An arginine on one of the target's loops stands out at this site, met by both aromatic and acidic side chains of a 66-residue minibinder. The target is a putative PIN-family toxin from an archaeal toxin-antitoxin system.

Target sequence: MNTETNPDVVLDTNVLVSAALSDGPPYEILSLAEERRIISVTSQPILAELRDVLTRDRLPFTDEQVTDLTAKVSTMSRVIDPDISLTVIDADPDDDKILETAVAGDVEYIVSGDAHLRDLTTHAGIEIYSPTQFLEEIPV

Starting binder: NPPPLEGLNFGYQYMRARTREILEAGGTPEEYAAEYDEEPDDPIYQMARRHALDVIAEVRREMAAQ

The two are predicted to dock like this:
């Protein structure tokens, strides 16, 4: 059957922001998604958070660049509507939207630099990696 | 105008260019990275500062090798 698999992956918001500010693992992973080597899965709540973070005053992005990057992430991703509510990490609703999107999207992986998410290691059969771990563990 | 920068990391590319410009003028690029510390509890600015310092180190190494 199909011998090559393009995994479905949720990238948390900080990975997306770091990809814009670096050439390290977050950038490499987002480039893999742009090349369709992995399938980025996202949601409107994640895209809204991305837009909010990118507009922080000291970050060097114009409003047009924020719109263009957000649109680019949306266009290269499968955008779903997670019609579920989770309360796994009560203290961090930003992490809940990551988990809700991953569960609703039936993805294989979450890539996150956030310690709260990484401490779960797995959730509902979904594996949670740092950007470095993801590049080391997944054949791309 | 914001044409697509080369790749998705256009903020990285901007920081490289700014760092080189400052160093060529005899300045101290670490000063612009320190501006992120004006909001020391903001984790986004903490992350941005780390990336800026990484970029500065990269450019310094590249210029020393030329």
């Amino acid at each position: 059957m199909n011998t090559e698999t393009n995994p479905d992956v949720v990238l948390d918001t900080n990975v997306l922001v770091s990809a814009a500010l670096s050439d390290g693992p977050p950038y490499e992973i987002l480039s893999l998604a742009e090349e369709r080597r992995i399938i980025s899965v996202t949601s409107q709540p994640i895209l809204a958070e991305l837009r909010d973070v990118l507009t922080r005053d000291r970050l060097p992005f114009t409003d047009e660049q924020v719109t263009d990057l957000t649109a680019k992430v949306s266009t290269m991703s499968r955008v779903i509507d997670p019609d579920i509510s989770l309360t796994v990490i009560d203290a961090d609703p930003d992490d809940d939207k990551i988990l809700e999107t991953a569960v609703a999207g039936d993805v294989e992986y979450i890539v996150s630099g956030d310690a709260h998410l990484r401490d779960l290691t797995t959730h509902a059969g979904i594996e949670i990696y740092s950007p470095t771990q993801f590049l080391e563990e997944i054949p791309v | 105008n914001p044409p697509p920068l080369e790749g998705l990391n256009f903020g990285y590319q901007y920081m490289r260019a700014r760092t080189r410009e400052i160093l060529e003028a005899g300045g101290t690029p670490e000063e612009y990275a320190a501006e992120y510390d004006e909001e020391p509890d903001d984790p986004i600015y903490q992350m941005a500062r780390r990336h800026a310092l990484d970029v500065i180190a990269e450019v310094r190494r590249e210029m020393a090798a030329q």

The structures described here, and every verdict on whether binding strengthens, weakens or holds, come from computation and not from measurement.

That arginine, the target's Arg58, lies against the binder's Tyr36, Glu38 and Tyr45. Elsewhere, the binder's N-terminal loop runs past the target's Tyr27, while its first and third helices flank the target's Leu21. Each variant is compared with the parent, the best design up to that point.

What does Y14H, in the binder's first helix, do? Predicted affinity stays about the same. Histidine rests against the target's Pro60 just as tyrosine does, so a smaller ring seems adequate here. The parent keeps Tyr14.

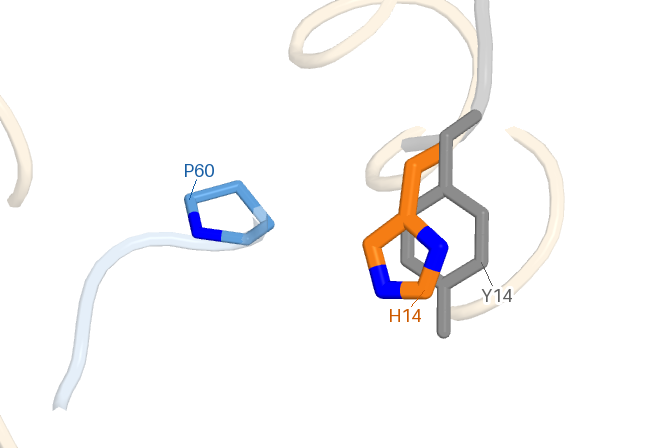
Y14H beside the target's Pro60, with the old side chain in gray, the new one in orange and target residues in blue. Here and below, any dashes link polar atoms that lie close in one sampled model; only those that persist from model to model count as bonds in the text.

How does M47K, in the third helix, fare? It is expected to be a weaker binder. Methionine touches the target's Asn14 and Val17, whereas lysine keeps Asn14 but trades Val17 for Leu21. A charged group probably suits this partly nonpolar patch less well, and the parent keeps Met47.

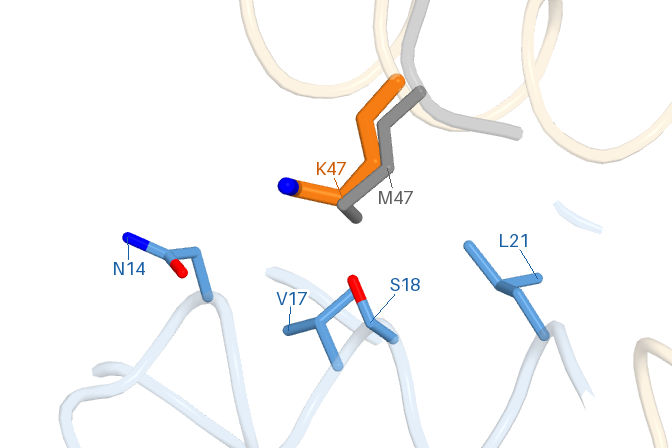
M47K with the target's Asn14, Val17, Ser18 and Leu21.

What happens when E24R in the first helix is paired with H51Y in the third? The variant ranks about level with the parent, and neither substitution is kept. Position 24 has no lasting contact with the target either way. Tyr51, like histidine, hydrogen-bonds to the target's Ser18 and lies against Ser18, Leu21 and Ser22, which suggests that another polar ring can do the same job.

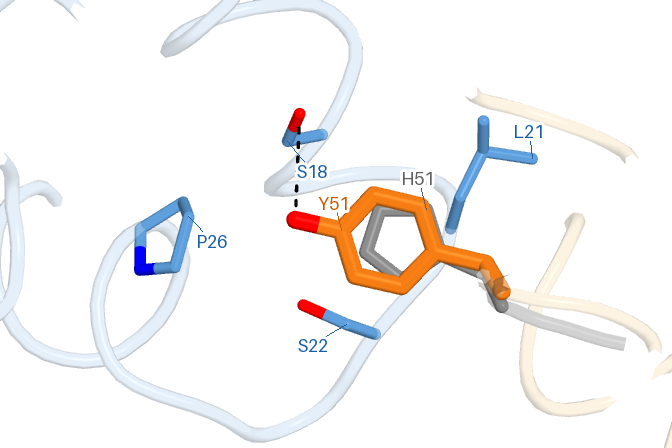
H51Y with the target's Ser18, Leu21, Ser22 and Pro26.

And I44N together with Y45Q, both in the third helix? This variant comes out behind in the prediction and is dropped. Ile44 touches the target's Val53 and Arg56, but asparagine keeps only Val53. Tyr45 lies along the target's Arg56, Arg58 and Leu59 and hydrogen-bonds to the Arg58 backbone, while glutamine merely grazes Asp57. Lost packing along this loop is the likely cost, though it cannot be assigned to either substitution alone.

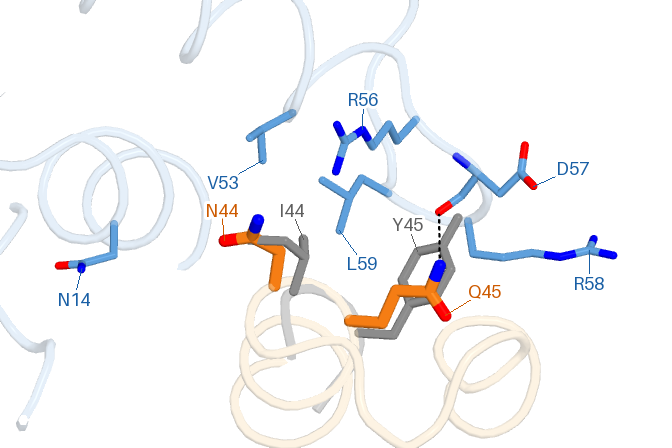
I44N and Y45Q with the target's Val53, Arg56, Asp57, Arg58 and Leu59.

What comes of Y12R, in the first helix? Predicted affinity falls, so Tyr12 stays. Both residues make a backbone hydrogen bond with the target's Ala20 and lie against Leu21, Ser22 and Asp23. Arginine turns the hydrogen bond to Asp23 into a salt bridge, but an exposed charge pair may not repay the loss of a broad, rigid ring.

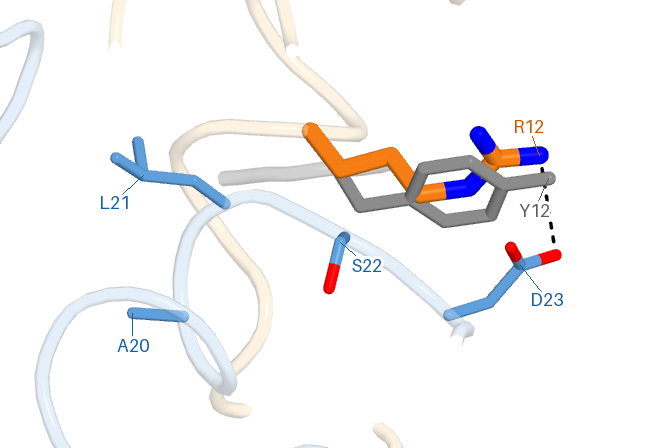
Y12R with the target's Ala20, Leu21, Ser22 and Asp23.

How does Y12H compare with the parent? It is predicted to bind more weakly and is set aside. Histidine keeps the backbone bond and the same neighbors but loses the hydrogen bond to the target's Asp23, and the binder's Met15 leaves the target's Leu21. Taken with the arginine result, this suggests that the site favors tyrosine's combination of a large ring and a hydroxyl.

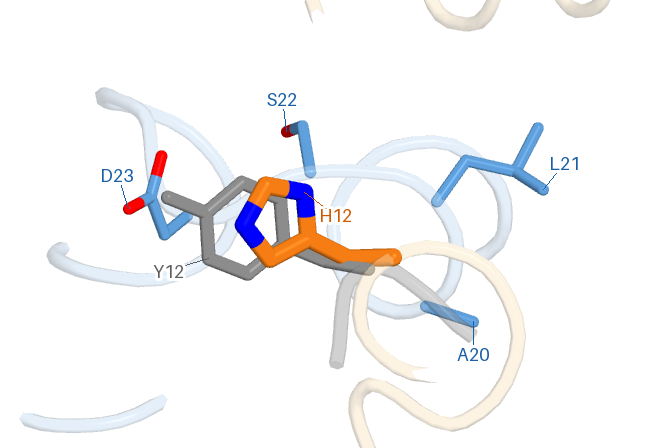
Y12H with the target's Ala20, Leu21, Ser22 and Asp23.

Where does M47H rank? It ranks lower, and methionine remains. Histidine gains a hydrogen bond to the target's Ser18 but gives up the contacts with Asn14 and Val17, while the binder's His51 no longer nestles against Ser18. As with lysine, losing nonpolar contact with Val17 is a plausible cause.

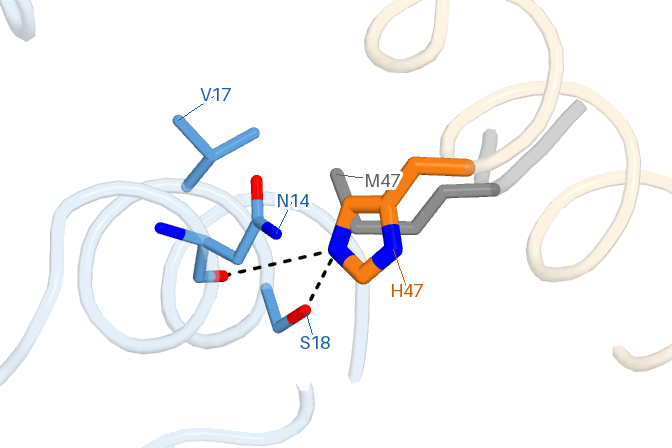
M47H with the target's Asn14, Val17 and Ser18.

What is the effect of L5D, in the N-terminal loop? The variant is expected to be a stronger binder and becomes the parent. Leucine has no steady partner on the target, whereas aspartate forms a salt bridge with the target's Lys72. The charge pair probably outweighs the contact that the binder's Leu8 loses with that lysine.

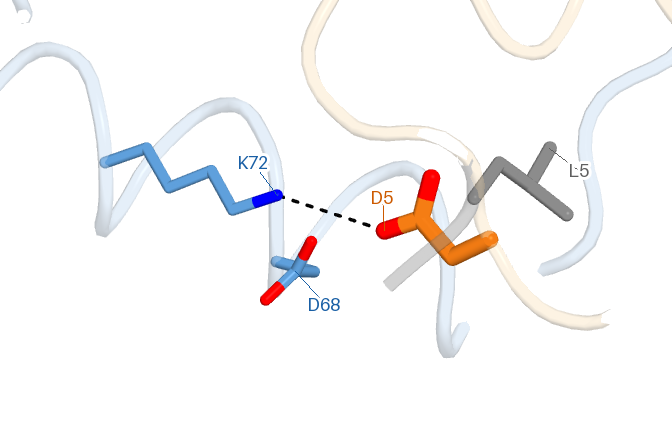
L5D with the target's Asp68 and Lys72.

What about E6N, next along the loop? Predicted binding is essentially unchanged, so Glu6 stays. Glutamate makes no consistent contact, while asparagine lies against the target's Tyr27 and hydrogen-bonds to Tyr27, Ser31 and Glu34. The contacts do not explain why this brings no gain.

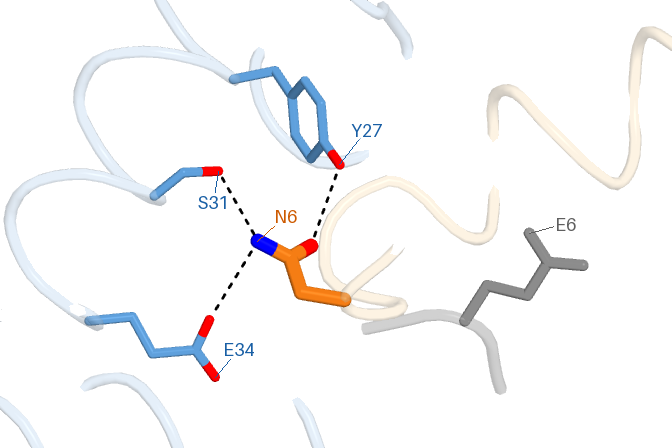
E6N with the target's Tyr27, Ser31 and Glu34, the old binder overlaid on the new pose.

How does the charge reversal E58K, in the third helix, turn out? The prediction puts it on a par with the parent, and it is not adopted. The binder's Glu58 sits near the like-charged Asp23 of the target, and lysine makes a salt bridge there instead. Water may screen these charges enough that neither arrangement matters much.

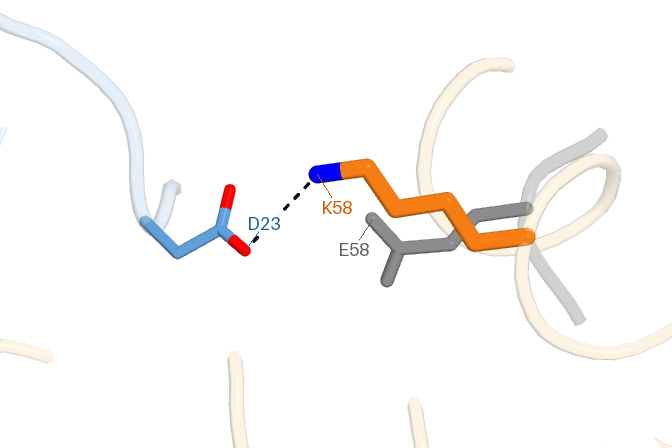
E58K with the target's Asp23.

What does H51L do? Predicted affinity falls sharply, and the parent keeps His51. Histidine hydrogen-bonds to the target's Ser18 and fits against Leu21 and Ser22. Leucine cannot make that bond, which may be part of the problem, but the variant has no reliable modelled pose from which to read its contacts.

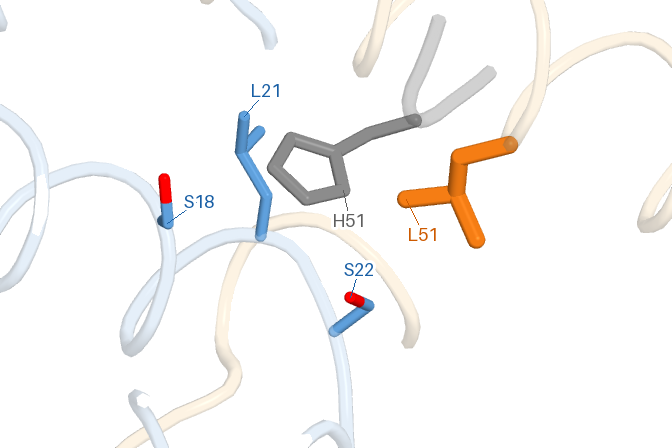
H51L with the target's Ser18, Leu21 and Ser22.

And H51D at the same position? It comes out far behind in the prediction and is discarded. Aspartate keeps the hydrogen bond to the target's Ser18 and still touches Leu21, but loses the packing against Ser18 and Ser22. The bond alone is evidently insufficient. Since tyrosine is tolerated alongside E24R, the position seems to need a ring with a polar group.

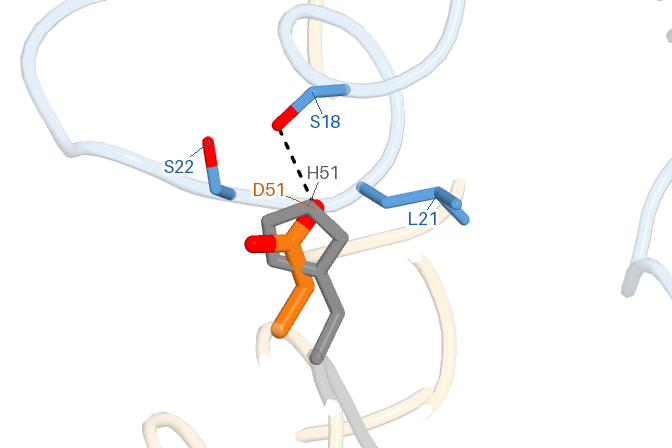
H51D with the target's Ser18, Leu21 and Ser22.

What follows from F10P, at the start of the first helix? This variant is predicted to bind more tightly and is the new parent, carrying L5D with it. Phenylalanine touches the target's Phe61, Gln65 and Leu69. Proline lets go of Leu69, while the binder's Gly7 gains a backbone hydrogen bond to the target's Lys72. Proline often suits a helix's first turn and may steady the adjoining loop.

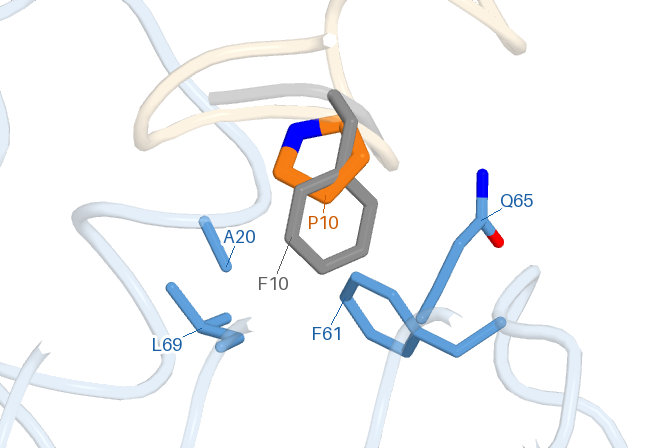
F10P with the target's Ala20, Phe61, Gln65 and Leu69.

How do E6N and E24R fare together on this parent? Predicted affinity rises, and both are carried forward. Glu6, which in this parent hydrogen-bonds to the target's Gln65, gives way to an asparagine that lies against the target's Tyr27 and bonds to Tyr27 and Ser31. The binder's Pro2 and Pro3 also engage that tyrosine, while its Asp5 loses the salt bridge. Position 24 still has no stable contact. The repositioned loop may help, but E6N alone was neutral on the earlier parent, so neither substitution can take sole credit.

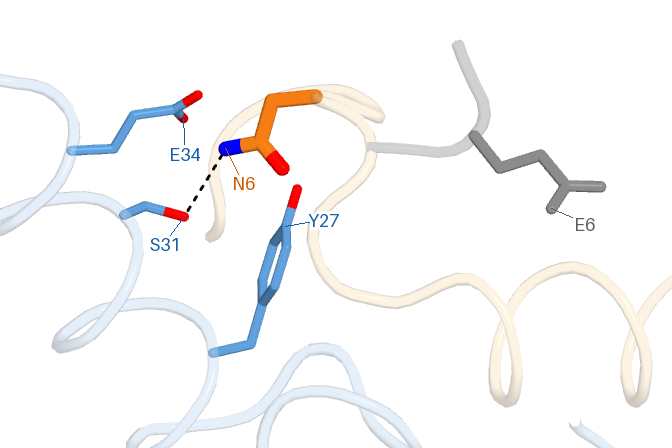
E6N with the target's Tyr27, Ser31 and Glu34, the old binder overlaid on the new pose.

What does M47Y bring? The variant is expected to be a weaker binder, so Met47 stays. Methionine here touches the target's Val17, whereas tyrosine touches Asn14 instead, and the binder's Tyr45 loses its hold on the target's Arg58. Every replacement tried at position 47 gives up Val17, which points to that contact as the one that matters.

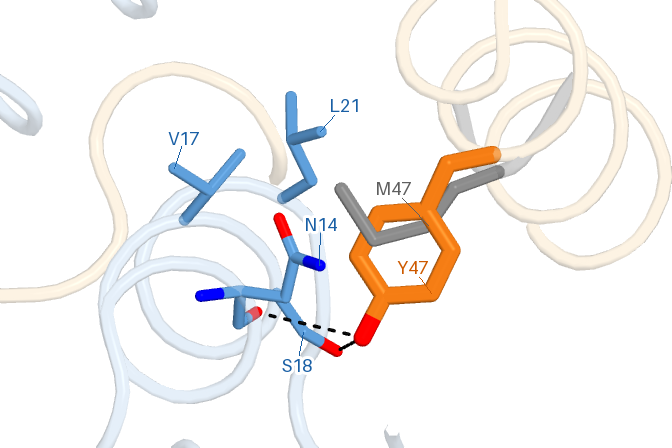
M47Y with the target's Asn14, Val17, Ser18 and Leu21.

Where does Y14R leave the design? Predicted affinity holds steady, and the parent is retained. Arginine keeps tyrosine's contact with the target's Pro60 and also reaches Gln65, while the binder's Glu38 and Tyr45 loosen their grip on the target's Arg58. As with histidine, the position appears tolerant.

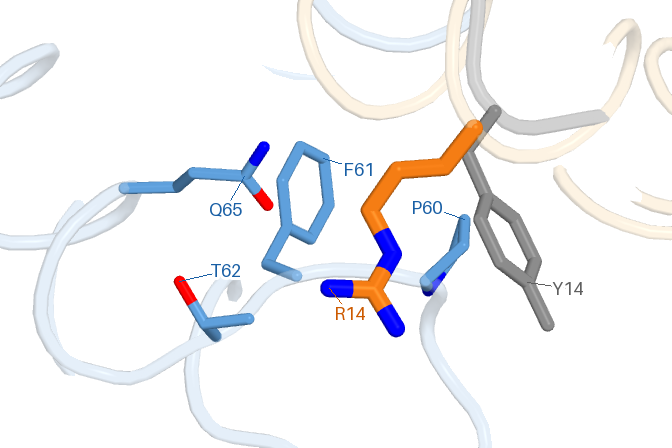
Y14R with the target's Pro60, Phe61, Thr62 and Gln65.

The best design overall carries L5D, E6N, F10P and E24R. It ranks far higher than the starting binder in the prediction, and its interface is modelled with confidence.

Final binder: NPPPDNGLNPGYQYMRARTREILRAGGTPEEYAAEYDEEPDDPIYQMARRHALDVIAEVRREMAAQ

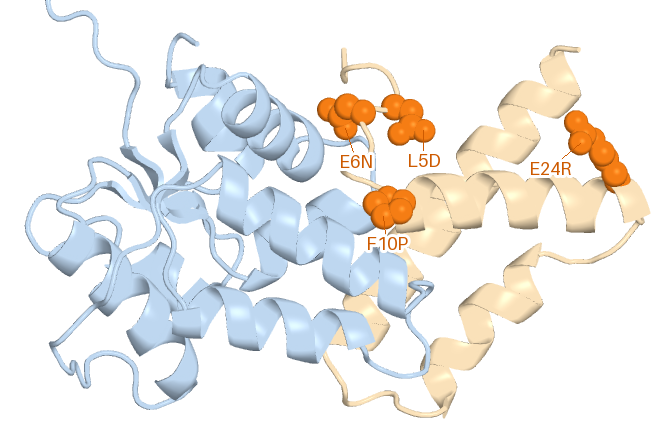
The whole final complex, with the target in pale blue, the binder in pale orange and side chains that differ from the start as orange spheres.

For this target, the predictions favor a polar ring at binder position 51 against the target's Ser18, Leu21 and Ser22, a flexible nonpolar methionine at 47 against the target's Val17, and tyrosine at 12 reaching the target's Asp23. They also favor keeping the binder's Ile44 and Tyr45, tested only as a pair, along the target's stretch from Val53 to Leu59.

The predicted gains all involve the binder's N-terminal region: proline at 10, asparagine at 6 near the target's Tyr27 when accompanied by Arg24, and aspartate at 5, although its salt bridge is absent from the final model. Binder positions 14 and 58 tolerate the alternatives tried. The predictions disfavor leucine or aspartate at 51 most strongly, followed by lysine, histidine or tyrosine at 47, arginine or histidine at 12, and polar amides at 44 and 45 together. In these models, a new hydrogen bond or salt bridge does not make up for giving away a well-fitted side chain.